The target is a TonB C-terminal domain-containing protein from unclassified Elusimicrobiota.

Target sequence: MGNRRILKRVSPVSPDWVATRSLDLTVTVRFQVLPDGRVKPGAVIQKTSGFPDIDTRAIKALSQWRFQPVEAKAGAAEVWGRVTFRFTS

Starting nanobody, numbered sequentially along the chain: QVQLVESGGGLVQAGGSLRLSCAASGRTSILLAMGWFRQAPGKEREIVGAISLLDDSTYYADSVRGRVTISRDYAQNTVYLQMNSLKPEDTAVYYCAASKFDLVDGYYTEDSYDYWGQGTQVTVSS

The predicted pose of the binder on its target:
Amino acid sequence: MGNRRILKRVSPVSPDWVATRSLDLTVTVRFQVLPDGRVKPGAVIQKTSGFPDIDTRAIKALSQWRFQPVEAKAGAAEVWGRVTFRFTS
Amino acid sequence: QVQLVESGGGLVQAGGSLRLSCAASGRTSILLAMGWFRQAPGKEREIVGAISLLDDSTYYADSVRGRVTISRDYAQNTVYLQMNSLKPEDTAVYYCAASKFDLVDGYYTEDSYDYWGQGTQVTVSS
Repeated sequence: MGNRRILKRVSPVSPDWVATRSLDLTVTVRFQVLPDGRVKPGAVIQKTSGFPDIDTRAIKALSQWRFQPVEAKAGAAEVWGRVTFRFTS
Repeated sequence: QVQLVESGGGLVQAGGSLRLSCAASGRTSILLAMGWFRQAPGKEREIVGAISLLDDSTYYADSVRGRVTISRDYAQNTVYLQMNSLKPEDTAVYYCAASKFDLVDGYYTEDSYDYWGQGTQVTVSS
């Protein structure tokens, strides 16, 4: 598996209460990238932040990412990735 | 903002060793990954290696396989690149980079990093 370029990265929007409460939260998401460079719907929370609102914000941001397209070959598997987002003050 | 400052570059004989440092300052609490890139004259900038600030897992490019080690201190504001058995081909400007995301498994390109240092020159003489 070679390195694949990222054409667009979007940060999640952190709600004010994370900073107000001095929290330091992470959420780890597993996802697939389609040959055309889009993130496949149905990304999986591998490690929750403990707050559904935070987890949802991470998924929403990730869905806006765009990766370098690759040629789709018959039988080619979609590439899996794993990303951790941090919400902190 | 996050600022990255590399140090430790210089002239070294082939076969020698050099340790580069990258000091991060500013809002470093947002960082989850750091990496080292290098650029030789007339070439594109390329990954040397990377480290996750979450679990200290590392990645190394094939071109430096077995010759470099990335580590960090307890404060996690400084990352090191230990380079051994240096070759003239390692001559380059070395850059520290940092990311707000810890993204693994095949995404070690410059597009994955948000913050960059100004670079430090490493010159390996034969």

Every structure and every change in binding described here is a computed prediction, not a measurement.

## Variant 1: p.Ser112Met

With p.Ser112Met installed in its CDR3 loop, the nanobody is predicted to be a poorer binder. Methionine keeps the backbone hydrogen bond to target Arg9 and adds contact with target Ile6. However, binder Gly106 and Tyr107 lose their hydrogen bonds to target Arg4 and Asn3, and binder Leu103 leaves target Trp65. The longer side chain may nudge the loop out of place. The starting sequence remains the working design.

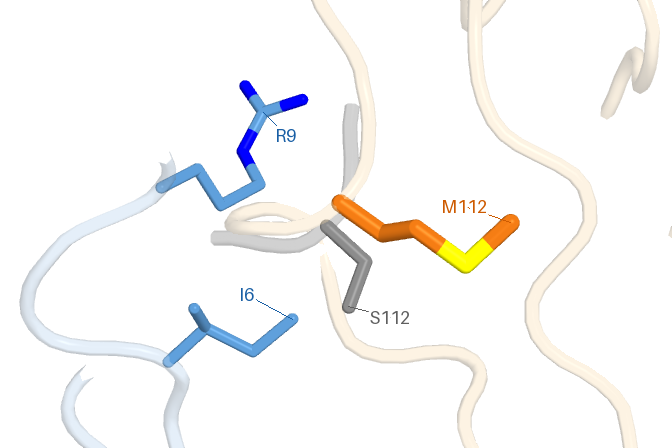
The p.Ser112Met mutation, with the old side chain in gray, the new one in orange, and target Ile6 and Arg9 in blue. In every panel, a dashed line is a polar contact in that particular model; the discussion ignores those that don't recur across predictions.

## Variant 2: p.Asp102Asn/p.Tyr107Ile

The modelled effect of p.Asp102Asn/p.Tyr107Ile, both in CDR3, is a reduction in binding. Asn102 preserves the backbone pairing with target Thr84. Ile107, though, finds no stable partner, whereas tyrosine lies against target Arg4, Ile6 and Phe67. Losing the broad aromatic ring is the likelier cause, although the two mutations are not separated.

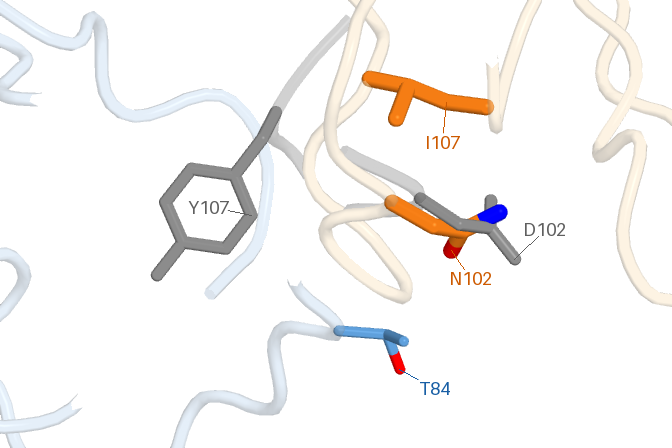
The p.Asp102Asn/p.Tyr107Ile pair with target Thr84, the old binder overlaid on the new pose.

## Variant 3: p.Leu32Ile/p.Asp105Trp

The p.Leu32Ile/p.Asp105Trp variant's predicted affinity falls sharply. In CDR1, Ile32 keeps leucine's contacts with target Thr84 and Arg86 but misses Phe85. In CDR3, an aspartate with no lasting contact becomes a tryptophan spread over a target patch that includes Phe31, Val33 and Phe67. Its binder neighbours Gly106 and Tyr107 lose backbone hydrogen bonds, so the new packing may come at the expense of the loop's fit.

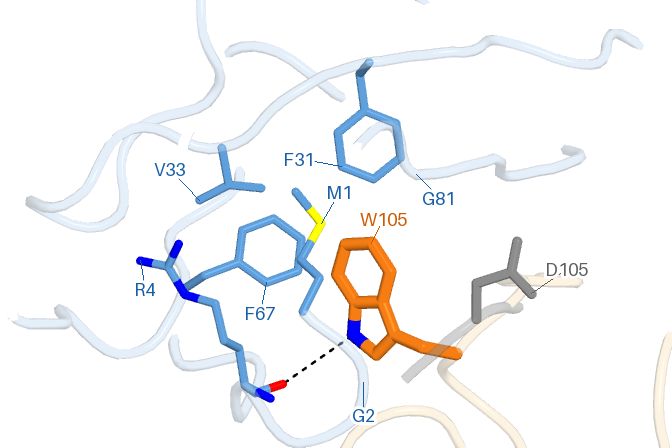
The p.Asp105Trp mutation among target residues including Phe31, Val33, Phe67 and Gly81.

## Variant 4: p.Ile30Tyr/p.Ser112Tyr

Under p.Ile30Tyr/p.Ser112Tyr, computed affinity moves downward. Tyr30 in CDR1 rests on target Thr88, which isoleucine only grazes, and Tyr112 retains the backbone bond to target Arg9. The same three CDR3 contacts disappear as with Met112, suggesting that bulk at 112 is again unwelcome, though Tyr30 may contribute.

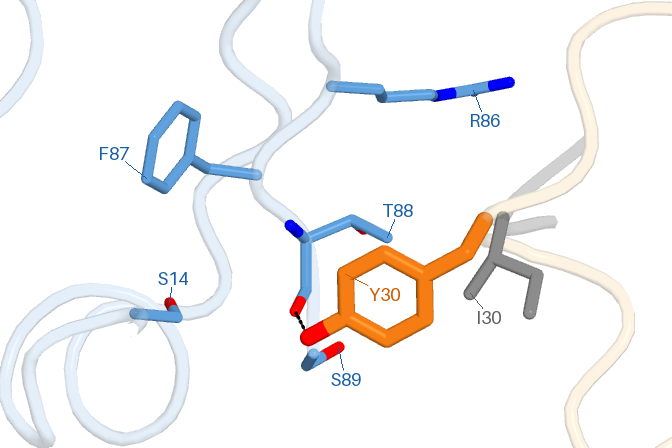
The p.Ile30Tyr mutation with target Ser14 and the stretch from Arg86 to Ser89.

## Variant 5: p.Ser112Ala

With p.Ser112Ala in place, the nanobody is expected to bind better. Serine's backbone bond to target Arg9 gives way to light contact with Ile6 and Arg9, and binder Tyr107 leaves target Ile6. These contacts do not explain the gain, but a preference for a small side chain would fit the methionine and tyrosine results too. Ala112 enters the working design.

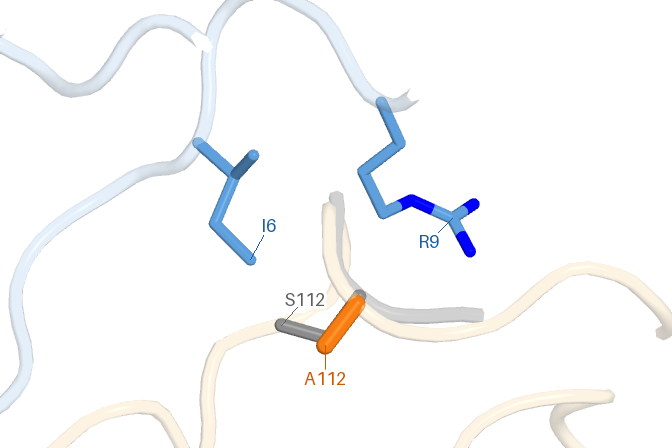
The p.Ser112Ala mutation beside target Ile6 and Arg9.

## Variant 6: p.Thr109Gln/p.Tyr113Ser

Judged against the new working design, p.Thr109Gln/p.Tyr113Ser brings a large predicted loss of binding. In CDR3, Thr109 sits against target Asn3 and Arg5, while glutamine merely brushes Met1. Ser113 loses the backbone bond that tyrosine makes to target Arg9, and binder Lys100 loses its bond to target Ser11. Either mutation could be unsettling this part of the loop.

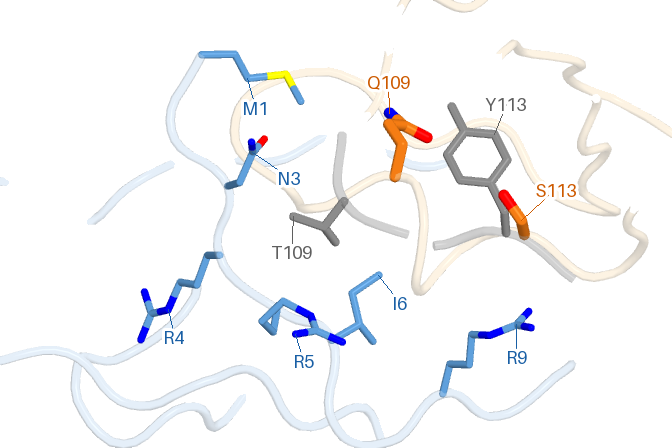
The p.Thr109Gln/p.Tyr113Ser pair near target Met1, Asn3, Arg5 and Arg9.

## Variant 7: p.Ser29Lys/p.Asp114Tyr

The modelled affinity of the p.Ser29Lys/p.Asp114Tyr variant decreases. Position 29 in CDR1 bonds to target Arg86 through its backbone, and lysine keeps that link. In CDR3, Tyr114 trades aspartate's salt bridge with target Arg9 for packing on that arginine and a hydrogen bond to target Ser11. The charge pair may be worth more than its replacements, though Lys29 cannot be ruled out.

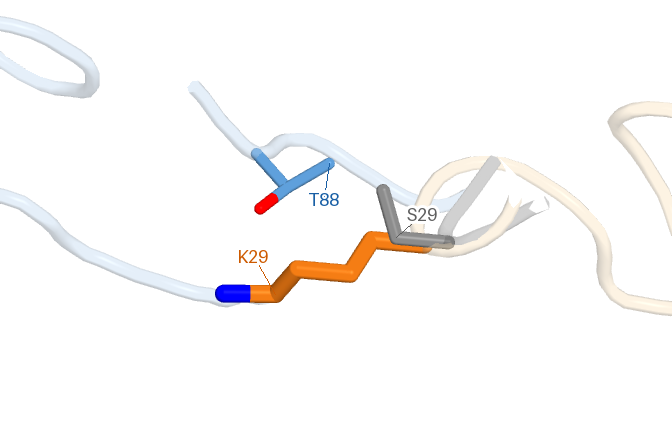
The p.Ser29Lys mutation near target Thr88.

## Variant 8: p.Tyr107Asp

Under p.Tyr107Asp, predicted affinity drops. In the working design, this CDR3 tyrosine lies against target Arg4, Phe31 and Phe67. Aspartate holds none of them, and the flanking binder residues Gly106 and Tyr108 lose backbone hydrogen bonds. A short, charged side chain is probably a poor match for two phenylalanines, and the result echoes the variant carrying Ile107.

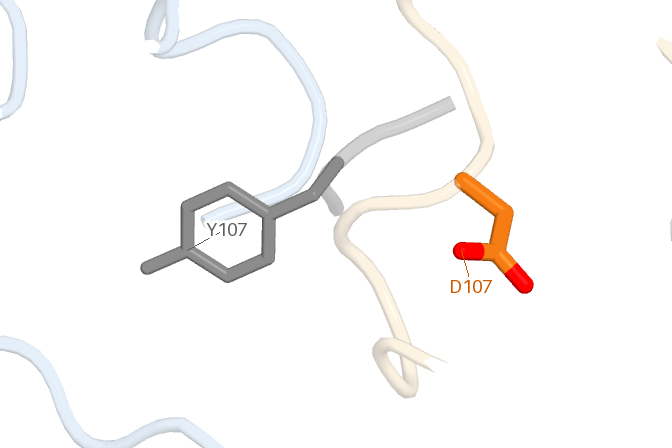
The p.Tyr107Asp mutation, with the old binder overlaid on the new pose and no target residue near enough to draw.

## Variant 9: p.Phe101Leu

With p.Phe101Leu installed in CDR3, the nanobody is predicted to be a stronger binder. Leucine keeps phenylalanine's contacts with target Arg9, Trp65 and Phe85, and exchanges polar Ser11 for nonpolar Val83. Further along, binder Tyr107 gains packing on target Val79 and Trp80, plus a hydrogen bond to the Val79 backbone.

A smaller hydrophobic side chain may let the whole loop settle better. A few contacts are lost, including that of binder Leu103 with target Trp65, which evidently is not essential. Leu101 joins the working design.

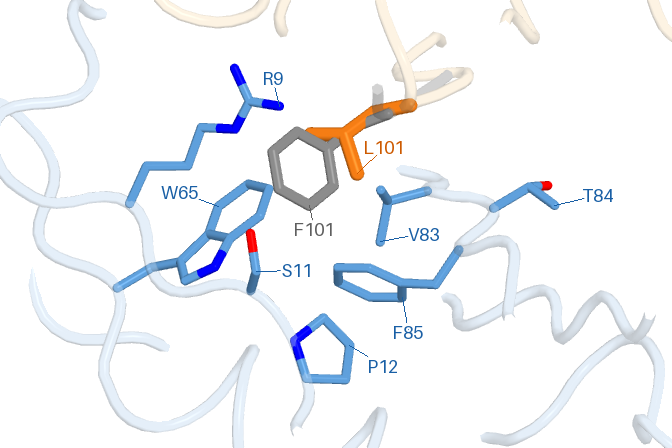
The p.Phe101Leu mutation among target Arg9, Ser11, Trp65, Val83 and Phe85.

## Variant 10: p.Tyr107Phe

The computed effect of p.Tyr107Phe on binding is about neutral. Removing the hydroxyl removes the hydrogen bond to target Val79, but the ring still covers target Phe31, Val33, Phe67, Val79 and Gly81. Set beside isoleucine and aspartate, this suggests that the ring matters more than its polar tip. The working design keeps tyrosine.

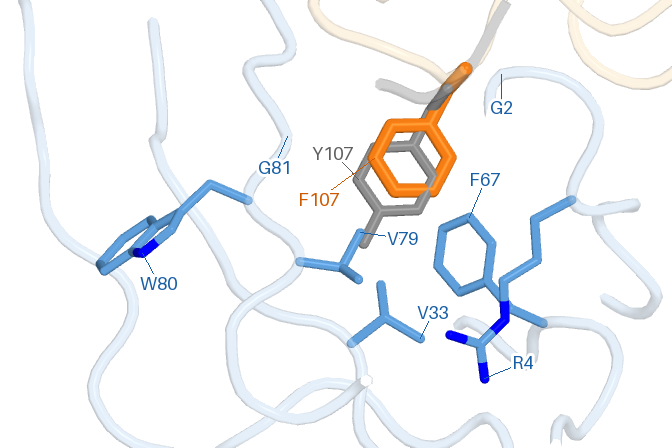
The p.Tyr107Phe mutation with target Arg4, Val33, Phe67 and Val79 to Gly81.

## Variant 11: p.Val104Thr

The p.Val104Thr variant's predicted affinity is essentially maintained. Threonine has nearly valine's shape and preserves CDR3's backbone pairing with target Arg82, while a hydrogen bond replaces the packing against that arginine. The exchange looks even, perhaps because a hydroxyl must give up water to make its new bond. Val104 stays.

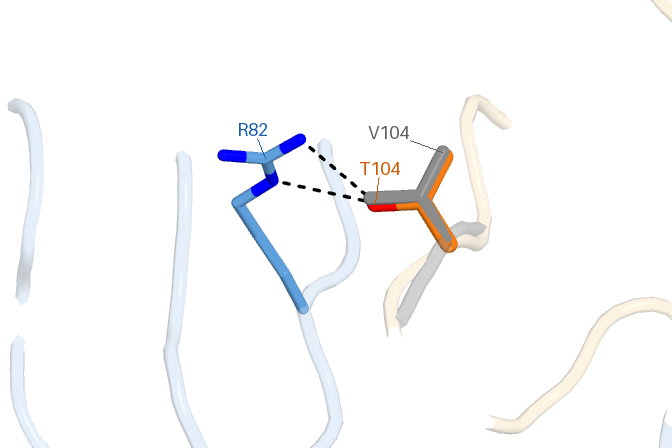
The p.Val104Thr mutation beside target Arg82.

## Variant 12: p.Ile30Pro

Under p.Ile30Pro, modelled affinity hardly moves. This CDR1 isoleucine only skims target Arg86 and Thr88, and proline only skims Arg86, so there seems little to lose locally. Binder Tyr108 gives up a backbone bond to target Gly2 at no evident cost. The mutation is not carried forward.

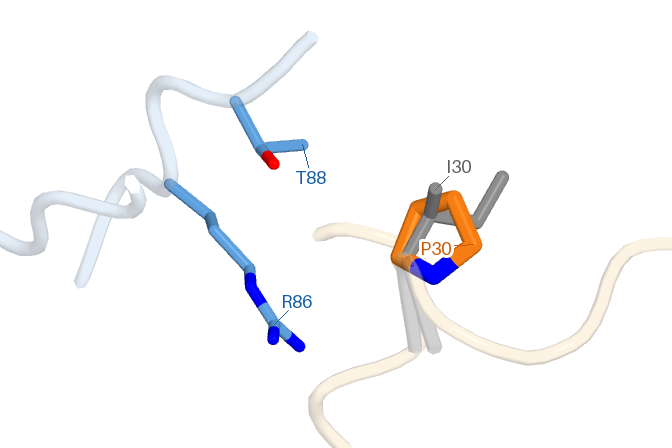
The p.Ile30Pro mutation near target Arg86 and Thr88.

## Variant 13: p.Leu101Ile/p.Thr109Ser

With p.Leu101Ile/p.Thr109Ser in CDR3, the nanobody is expected to bind more tightly. Isoleucine touches the same target residues as leucine: Arg9, Trp65, Val83 and Phe85. Ser109 gives up threonine's packing on target Ile6 for glancing contacts, while binder Tyr107 gains a hydrogen bond to the backbone of target Val33. The altered shapes may seat the loop better, but neither mutation can be credited alone. Both enter the working design.

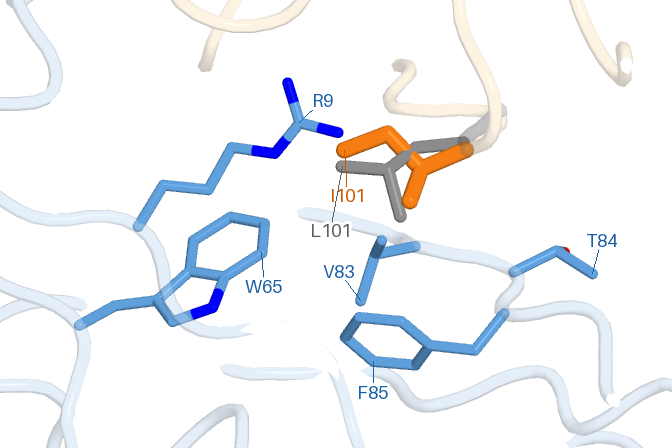
The p.Leu101Ile mutation among target Arg9, Trp65 and Val83 to Phe85.

## Variant 14: p.Ile101Gly

The predicted effect of p.Ile101Gly is a severe reduction in binding. Isoleucine fills the space between target Arg9, Trp65, Val83 and Phe85. With glycine, the binder cannot be placed reliably, so there are no new contacts to read. Removing the side chain probably takes away a hydrophobic anchor and makes CDR3 more flexible.

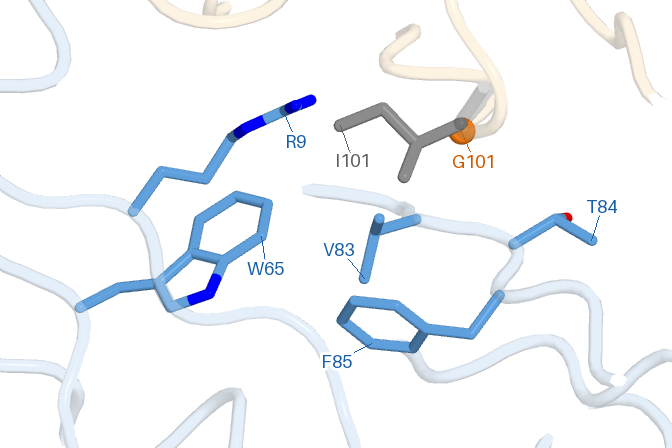
The p.Ile101Gly site with target Arg9, Trp65 and Val83 to Phe85.

## Variant 15: p.Gly106Thr/p.Asp111Arg

The p.Gly106Thr/p.Asp111Arg variant's computed affinity decreases steeply. Asp111 in CDR3 forms a salt bridge with target Arg5. Arginine loses it and brings positive charge to an already basic stretch, although it does reach target Leu7. Thr106 meets target Met1, whereas glycine lightly touches Val79 and Trp80. Binder Val104 and Tyr107 also lose hydrogen bonds to the target. Charge reversal and the loss of glycine's backbone freedom could both contribute.

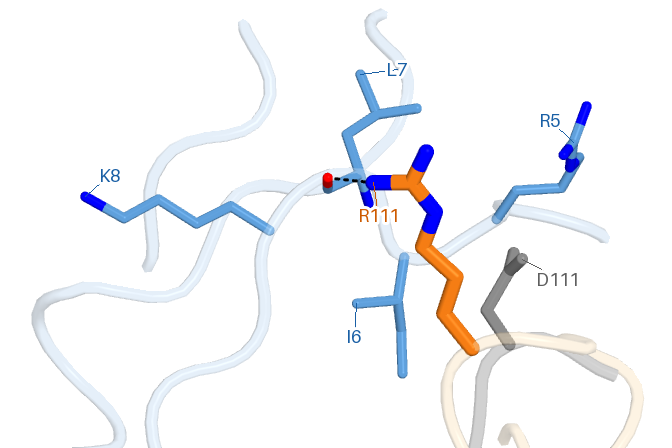
The p.Asp111Arg mutation alongside target Arg5, Ile6, Leu7 and Lys8.

## Variant 16: p.Asp102Ser/p.Leu103Lys

Under p.Asp102Ser/p.Leu103Lys, predicted affinity plunges. In the working design's CDR3, Asp102 pairs backbones with target Thr84, and Leu103 nestles against target Phe31 and Val83. The variant's bound arrangement is too uncertain to interpret. Putting a charged lysine on that nonpolar surface is a plausible cause, though Ser102 is not tested alone.

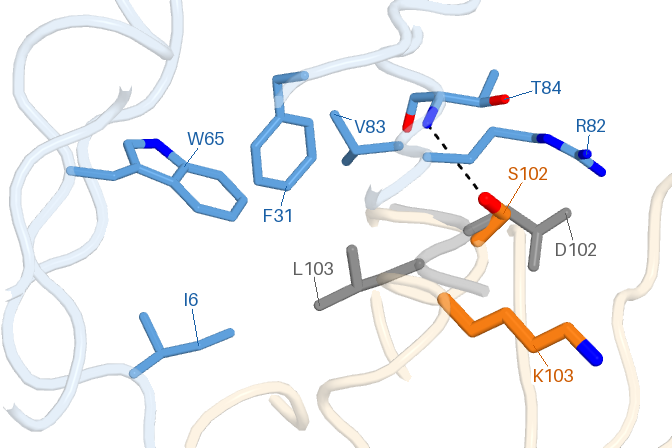
The p.Asp102Ser/p.Leu103Lys pair with target Ile6, Phe31, Trp65 and Arg82 to Thr84.

## What this target wants

The best design overall is variant 13, which carries p.Phe101Ile/p.Thr109Ser/p.Ser112Ala relative to the start. It is predicted to bind far better than the starting nanobody, and its interface is modelled with confidence.

Final sequence: QVQLVESGGGLVQAGGSLRLSCAASGRTSILLAMGWFRQAPGKEREIVGAISLLDDSTYYADSVRGRVTISRDYAQNTVYLQMNSLKPEDTAVYYCAASKIDLVDGYYSEDAYDYWGQGTQVTVSS

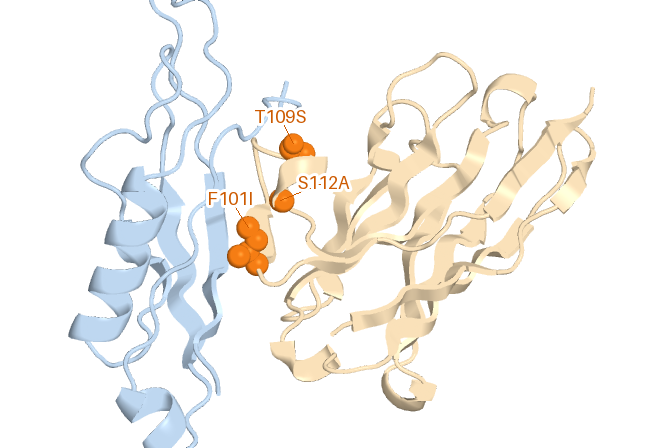
The final complex, with the target in pale blue, the binder in pale orange and the side chains of p.Phe101Ile/p.Thr109Ser/p.Ser112Ala as orange spheres.

The predictions favor an interface carried by CDR3. The backbone of binder positions 102 and 104 pairs with the target strand at Thr84 and Arg82, and either valine or threonine serves at 104. CDR1 and binder Leu54 in CDR2 add support between target Thr84 and Ser89.

Around that pairing, they favor a branched aliphatic side chain at binder position 101 against target Trp65, Val83 and Phe85, leucine at 103 against target Phe31 and Val83, and an aromatic ring at 107 over target Phe31, Val33 and Phe67. Aspartates at binder positions 111 and 114 complement target Arg5 and Arg9, and small alanine fares best at 112.

They disfavor glycine at 101, losing the ring at 107 and adding bulk at 112. On the less certain evidence of paired mutations, they also argue against a charge at 103, tryptophan at 105 and giving up either salt bridge. Extra contacts at one residue appear to be a poor trade when its neighbours lose their hold on the target.